# Minibinder design against an Acetobacter RNase A-like domain-containing protein

Target sequence: MEAGKEIDLEPLNHLGAGGYVLSNHVALTDERIAYRFTVEKRPAVSCFASAKEAEDVIGRVLHENGHKIDHWLKTARKGAKLEVEGRVSEEGAFIVRATDRERRRARSIQIVIVNEVLNGLVYYIHTFRLY

Starting binder: GRVELRARDRDGRSEAVLIVTPRRDGRATIAFEFEARNARGEVEESFSVERRVRARTLNEAYAALVDIAYRETKGDKRLREVTEDALIDLYFWL

Here is the predicted structure of the unmutated complex.
């Protein structure tokens, strides 16, 4: 199983496990971003320009950390979390801070994965943040 | 039950702590604190707050904390920025 470039985010968005990636982080309107600040009280919002961009970035970072993830899968208990990180070269990825509301291009990502089978995958994405 | 969240920044120099203690009638006590340290280990900024809030879940308590923190740091740009960093660090583990 290749953890990289073929990640499908749609099941994660609809199942709730690992969060609602597409509705919370992909192609958000200014109105949706404002809602996340004013209603959900987030101090920052991480955004990708498209689902493909999100899948490419996340898939690449998971692939680059494949050795670390493979070792972790062999040694960690079920339900354990692992943090991996990587660089973001895509220009459509940005973060917005509640204090200034400016879109700032993201250069890095942290991803938390969980050692638990979901949708045929041996682990699932719990959350991520851009910075 | 009482919940305690801790988060460190990427350098490991600054640590934020949020403690949420459930109370009766959909209320909770929140206690939040952090110290932002420079490379020499000196405290450059700190923030501490304890409040009773209306919250039935950890997410609601965190939302209340965000409102309080931004209100309490208004007018101090540097403190507000480092406080926001601490809130972001905590949220990642929520």
């Amino acid at each position: 199983m290749e953890a990289g470039k073929e990640i499908d985010l749609e099941p994660l968005n609809h199942l709730g496990a690992g969060g609602y990636v597409l509705s919370n982080h992909v192609a958000l309107t200014d109105e949706r971003i404002a809602y996340r600040f004013t209603v959900e009280k987030r101090p920052a919002v991480s955004c990708f320009a498209s689902a493909k961009e999100a899948e490419d970035v996340i898939g690449r970072v998971l692939h680059e950390n494949g050795h670390k993830i493979d070792h972790w899968l062999k040694t960690a208990r079920k339900g354990a979390k692992l943090e991996v990180e990587g660089r973001v070269s895509e220009e459509g990825a940005f973060i917005v801070r509640a204090t200034d509301r400016e879109r700032r291009r993201a250069r890095s990502i942290q991803i938390v994965i969980v050692n638990e089978v979901l949708n045929g995958l041996v682990y699932y994405i719990h959350t991520f943040r851009l910075y | 039950g009482r919940v305690e969240l801790r988060a460190r920044d990427r350098d490991g120099r600054s640590e934020a702590v949020l403690i949420v203690t459930p109370r009766r009638d959909g209320r909770a006590t929140i206690a939040f604190e952090f110290e932002a340290r420079n490379a020499r280990g000196e405290v450059e900024e700190s923030f501490s707050v304890e409040r009773r809030v209306r919250a039935r879940t950890l997410n609601e308590a965190y939302a209340a904390l965000v409102d309080i923190a931004y209100r309490e740091t208004k007018g101090d740009k540097r403190l507000r920025e480092v406080t926001e960093d601490a809130l972001i660090d905590l949220y990642f583990w929520l």

All structures and effects described here come from computational prediction, not measurement.

## The binder's loop and two helices

The first candidate combines Arg10→Asn and Tyr70→Glu. The binder's Arg10, in a loop, lies against the target's Tyr131 and hydrogen-bonds to it, while Tyr70, in the first helix, rests on the target's Ala98 and Thr99. These changes are predicted to reduce affinity sharply against the starting design, which serves as the reference. No reliable complex emerges, so new contacts cannot be read, and either edit could be responsible.

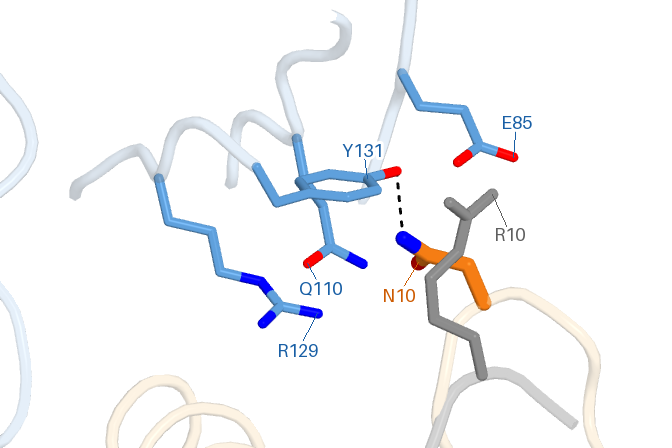
Arg10→Asn near the target's Tyr131 and Arg129, with the old side chain gray, the new one orange and target residues blue. The close-ups each come from a single predicted structure, whose polar contacts are dashed; the text counts only contacts that most of the models share.

Tyr62→Leu and Ile88→Tyr alter one residue in each binder helix. Both originals touch the target's Pro43, and Ile88 also meets Ala44. Scoring the pair suggests far poorer binding. The binder's placement becomes uncertain, perhaps because shrinking one side chain and enlarging the other spoils the fit around the proline.

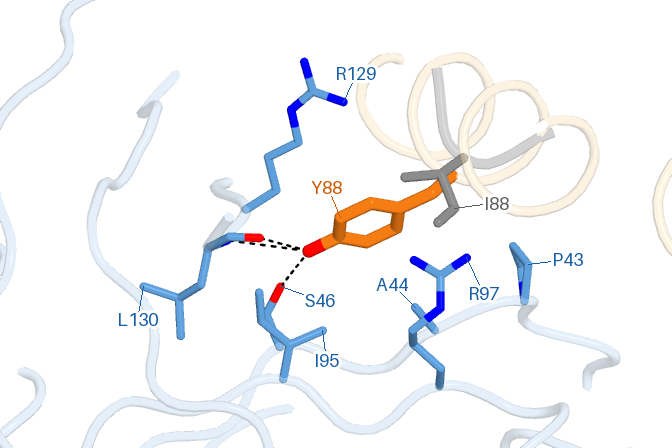
Ile88→Tyr among the target's Pro43, Ala44, Ser46 and Arg129.

Glu81→Ile and Asp85→Ala replace two acids in the second helix. Asp85 forms a salt bridge with the target's Arg97, which Glu81 only grazes. With these edits, predicted binding weakens greatly. There is no dependable structure to inspect, but losing negative charge beside the arginine is a plausible cause.

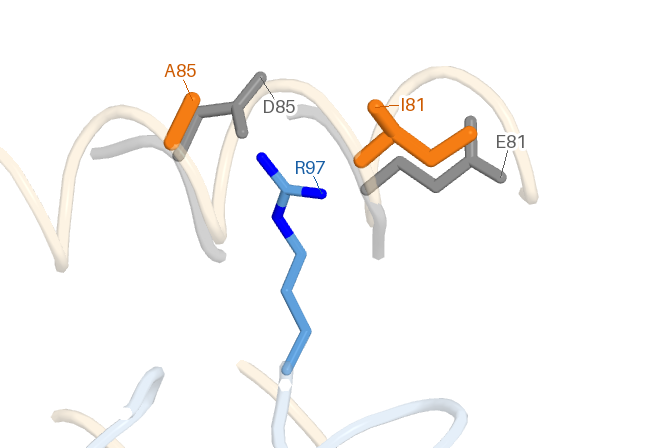
Asp85→Ala and Glu81→Ile beside the target's Arg97.

Next come Tyr70→Arg and Glu84→Pro. Tyr70 covers the target's Ala98 and Thr99, while Glu84, in the second helix, pairs with Arg97 and hydrogen-bonds to both the side chain and backbone of Thr99. The changes are expected to lower affinity steeply, and leave no clear binding mode. Proline cannot supply those polar contacts and tends to distort helices, though the new arginine may also be unwelcome near Arg97.

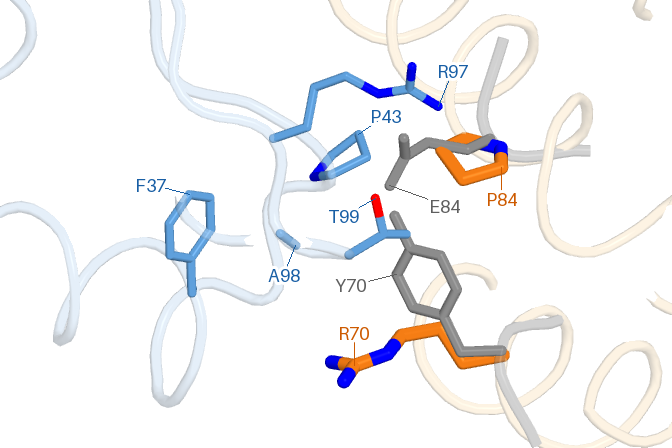
Glu84→Pro and Tyr70→Arg near the target's Arg97, Ala98 and Thr99.

Tyr70→Gln and Ile88→Thr put smaller, polar side chains where the binder meets the target's Ala98 and Thr99, and Pro43 and Ala44, respectively. Scoring them suggests much weaker binding. The complex is poorly defined, possibly because both edits take away nonpolar surface.

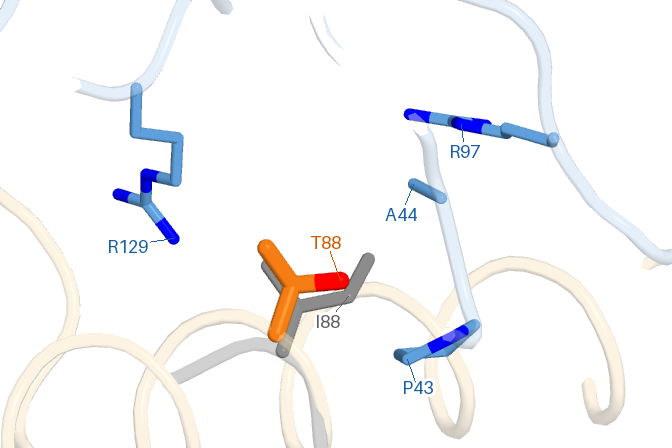
Ile88→Thr next to the target's Pro43 and Ala44.

## Facing the target's strands

Tyr70→Phe removes the hydroxyl from the ring over the target's Ala98 and Thr99. It comes with Phe92→Asp, in the second helix, where the phenylalanine spreads across the target's Glu83, Gln110, Val112, Thr127, Phe128 and Arg129. With both, modelled binding falls steeply and no trustworthy arrangement remains. Burying a charge on this partly nonpolar patch seems the likelier problem, although the edits are not separated.

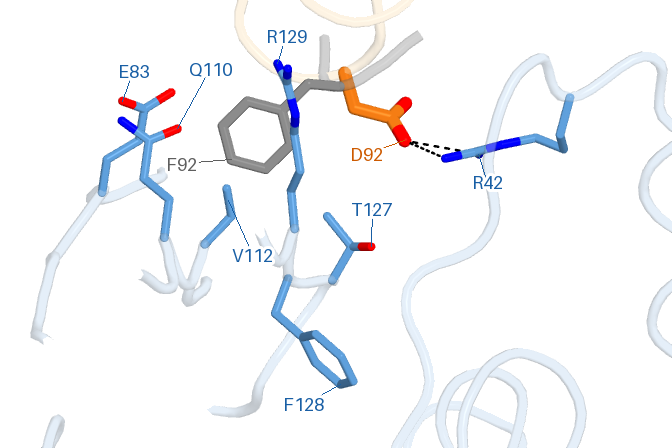
Phe92→Asp facing the target's Val112, Thr127, Phe128 and Arg129.

Glu84→Ser and Asp89→Gln change the binder's salt-bridge partners for the target's Arg97 and Arg129, respectively. The changes are predicted to cut affinity severely. The binder finds no settled position, which is consistent with neutral side chains being unable to maintain either charge pair.

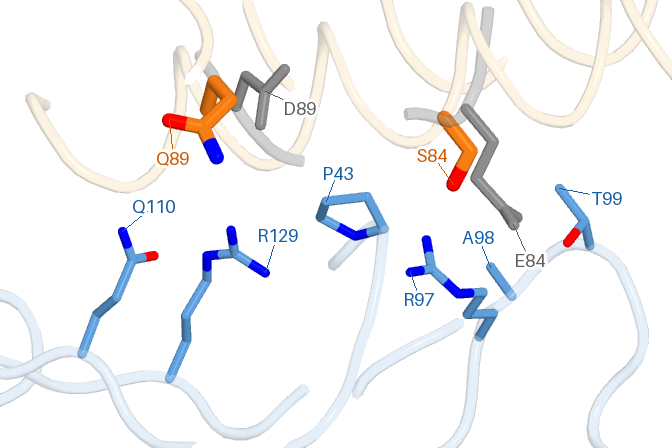
Glu84→Ser and Asp89→Gln near the target's Arg97, Thr99 and Arg129.

Glu84→Asp shortens the acid that reaches the target's Arg97 and Thr99, and Phe92→Arg replaces the ring over Val112 and Phe128. Scoring this candidate suggests far poorer binding, with no credible docking. Aspartate may fall short of its partners, or the new arginine may be repelled by the target's Arg129.

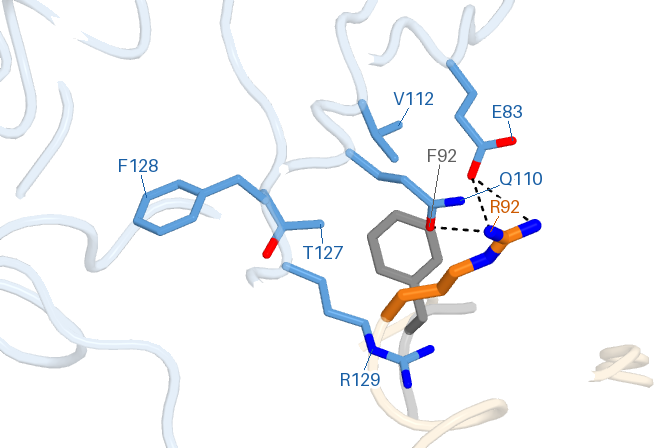
Phe92→Arg by the target's Val112, Phe128 and Arg129.

## Beside the target's Arg42 and Pro43

Leu87→Val trims a second-helix residue that leans on the target's Pro43. With this edit alone, predicted binding drops sharply, and the complex is too uncertain to show new contacts. Valine is shorter and less suited to helices, so it may lose the proline contact or unsettle the helix itself.

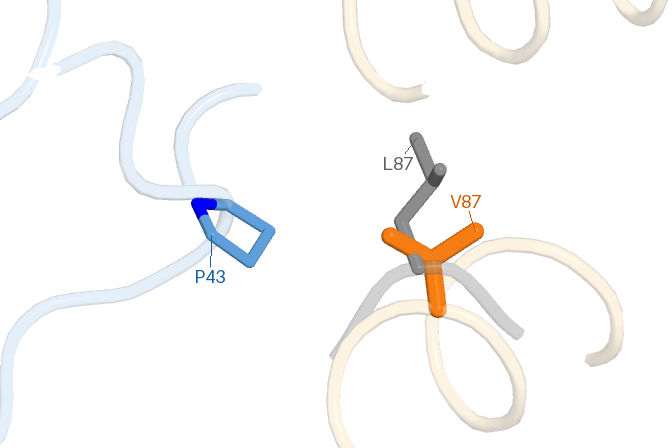
Leu87→Val opposite the target's Pro43.

Tyr91→Asp lies one turn farther along, where the tyrosine rests against the target's Arg42 and hydrogen-bonds to it. The change is predicted to increase affinity, and this candidate becomes the reference. Asp91 forms a salt bridge with Arg42 and touches Pro43, while the binder's Arg80 slips away from Thr99. A charged partner probably suits the arginine better than a neutral ring does.

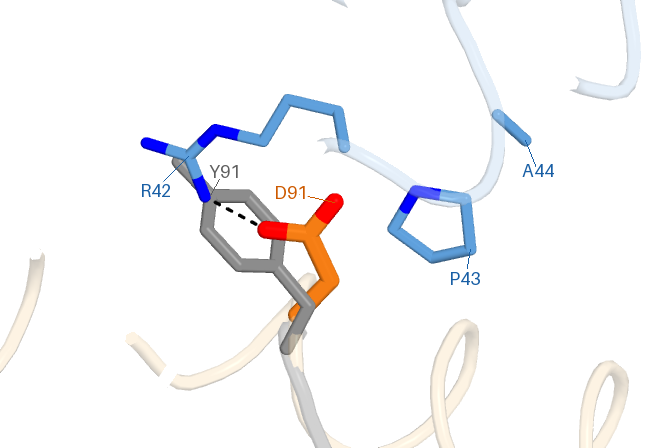
Tyr91→Asp beside the target's Arg42 and Pro43.

## Along the second helix

Glu84→Arg reverses the charge of a residue that, in the new reference, still pairs with the target's Arg97 and hydrogen-bonds to Thr99. Scoring the edit suggests much poorer binding, and no reliable complex forms. This isolates position 84 as sensitive, most likely because an attraction to Arg97 turns into repulsion.

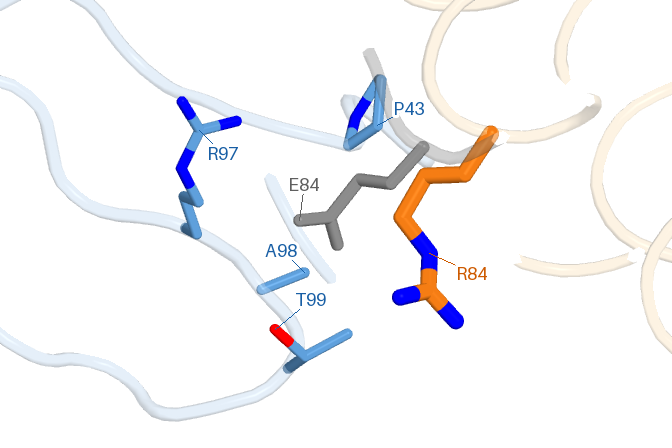
Glu84→Arg near the target's Arg97 and Thr99.

Phe92→Val shrinks the side chain now lying on the target's Gln110, Val112, Thr127, Phe128 and Arg129. With valine, predicted binding improves, and the edit joins Asp91 in the reference. Val92 keeps only Val112, Thr127 and Phe128, and Asp91 leaves Pro43, but the binder's Ile88 now reaches Arg129 and its Trp93 reaches Lys81. A smaller side chain that remains nonpolar may let the neighboring residues settle closer.

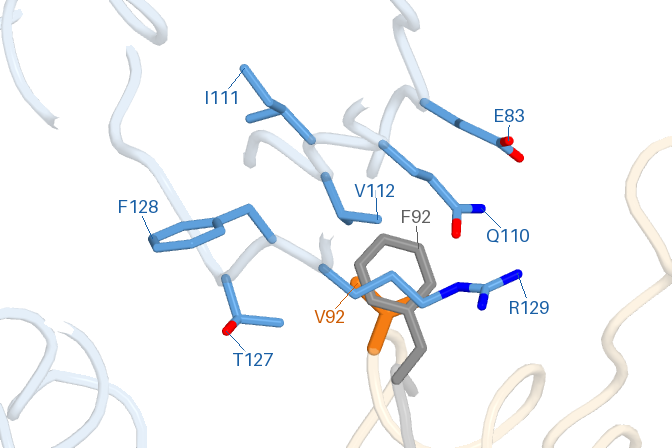
Phe92→Val over the target's Val112, Thr127 and Phe128.

Arg80→Leu and Val92→Leu act near opposite ends of the helix. Arg80 only brushes the target's Thr99, and Val92 sits on Val112, Thr127 and Phe128. Together the changes are expected to raise affinity, and both carry forward into the reference. Leu80 rests on Thr99, Leu92 regains Gln110 and Arg129, and the binder's Tyr70 adds a contact with Pro43. Leucine favors helices and may fill both sites well, but the gain cannot be assigned to either edit.

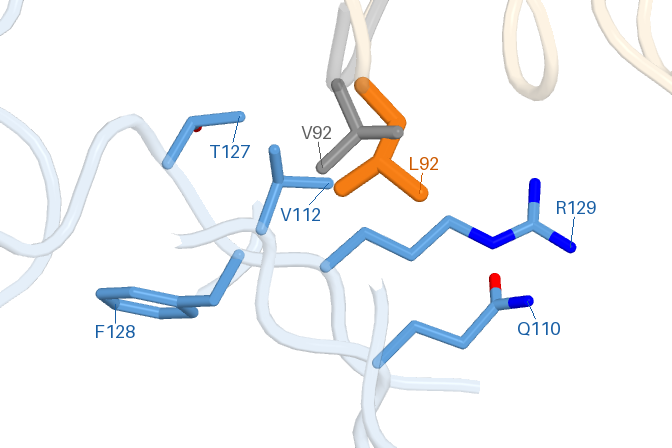
Val92→Leu against the target's Gln110, Val112, Phe128 and Arg129.

## Both helices and a binder strand

Ala63→Pro falls in the first helix, where the alanine touches the target's Lys41. Scoring it suggests far weaker binding. Pro63 still meets Lys41, and the binder's Trp93 and Leu94 gain backbone hydrogen bonds to the target's His126, while Arg10 loses its contact with Tyr131. These contacts hardly explain so large a drop, which may instead reflect proline straining the helix.

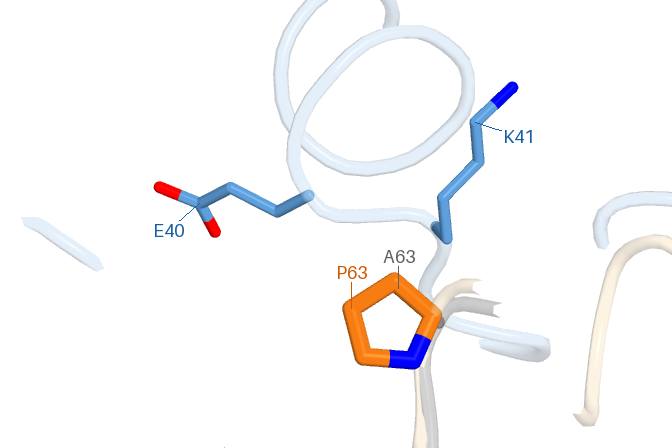
Ala63→Pro next to the target's Glu40 and Lys41.

Ile88→Tyr now appears alone, replacing a residue that touches the target's Pro43, Ala44 and Arg129. With it, modelled binding weakens greatly. Tyr88 keeps Ala44 and Arg129 and adds hydrogen bonds to Ser46 and the backbone of Leu130, but loses Pro43, which the binder's Glu84 now touches. The new bonds apparently do not make up for the fit of a compact nonpolar side chain, a reading also consistent with the earlier threonine candidate.

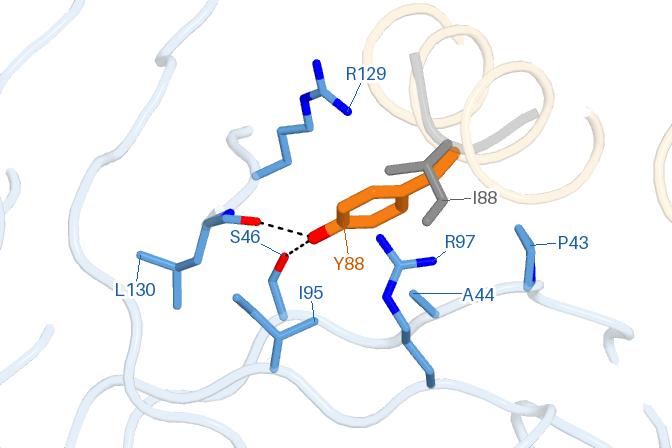
Ile88→Tyr with the target's Pro43, Ala44, Ser46, Arg129 and Leu130.

Glu45→Gln neutralizes a residue in the binder's fourth strand that has no lasting contact with the target. The change is predicted to leave affinity about the same, so the reference stays. Gln45 makes no steady contact either, as fits a position outside the interface.

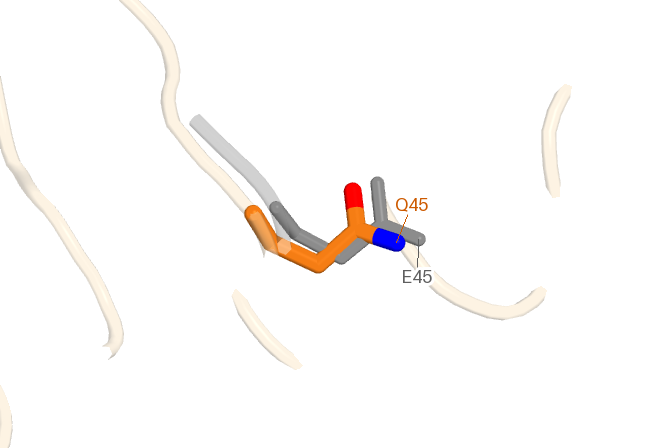
Glu45→Gln, with no target residue close enough to be drawn.

## What the target wants

The best design carries Arg80→Leu, Tyr91→Asp and Phe92→Leu. It is predicted to bind far better than the start, with a confidently modelled interface.

Final binder: GRVELRARDRDGRSEAVLIVTPRRDGRATIAFEFEARNARGEVEESFSVERRVRARTLNEAYAALVDIAYRETKGDKRLLEVTEDALIDLDLWL

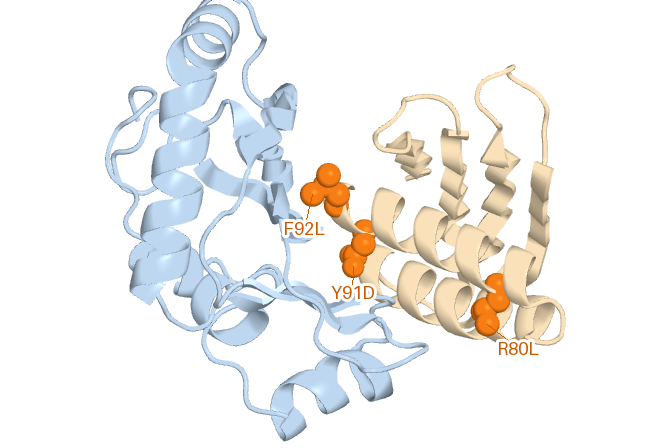
The final complex, with the target pale blue, the binder pale orange and the side chains that differ from the start as orange spheres.

The predictions favor acids opposite the target's basic residues, with Glu84 and Asp85 at Arg97, Asp89 at Arg129 and Asp91 at Arg42. Single edits support this at binder positions 84 and 91, whereas 85 and 89 change only in pairs. The binder's Asp67 also pairs with Lys41 but is untested.

Between these charges, the models prefer medium-sized nonpolar side chains: Leu87 and Ile88 at the target's Pro43, and leucine or valine at position 92 over Val112, Thr127 and Phe128. Leu80 at Thr99 and the tyrosines at 62 and 70 around Pro43 complete this surface, though none is tested alone.

The predictions argue against proline in the contacting helices, a positive charge at 84, valine at 87, tyrosine at 88 and, less certainly, a charge of either sign at 92. Extra hydrogen bonds are no guarantee of better predicted binding when they come at the cost of helix shape or close fit.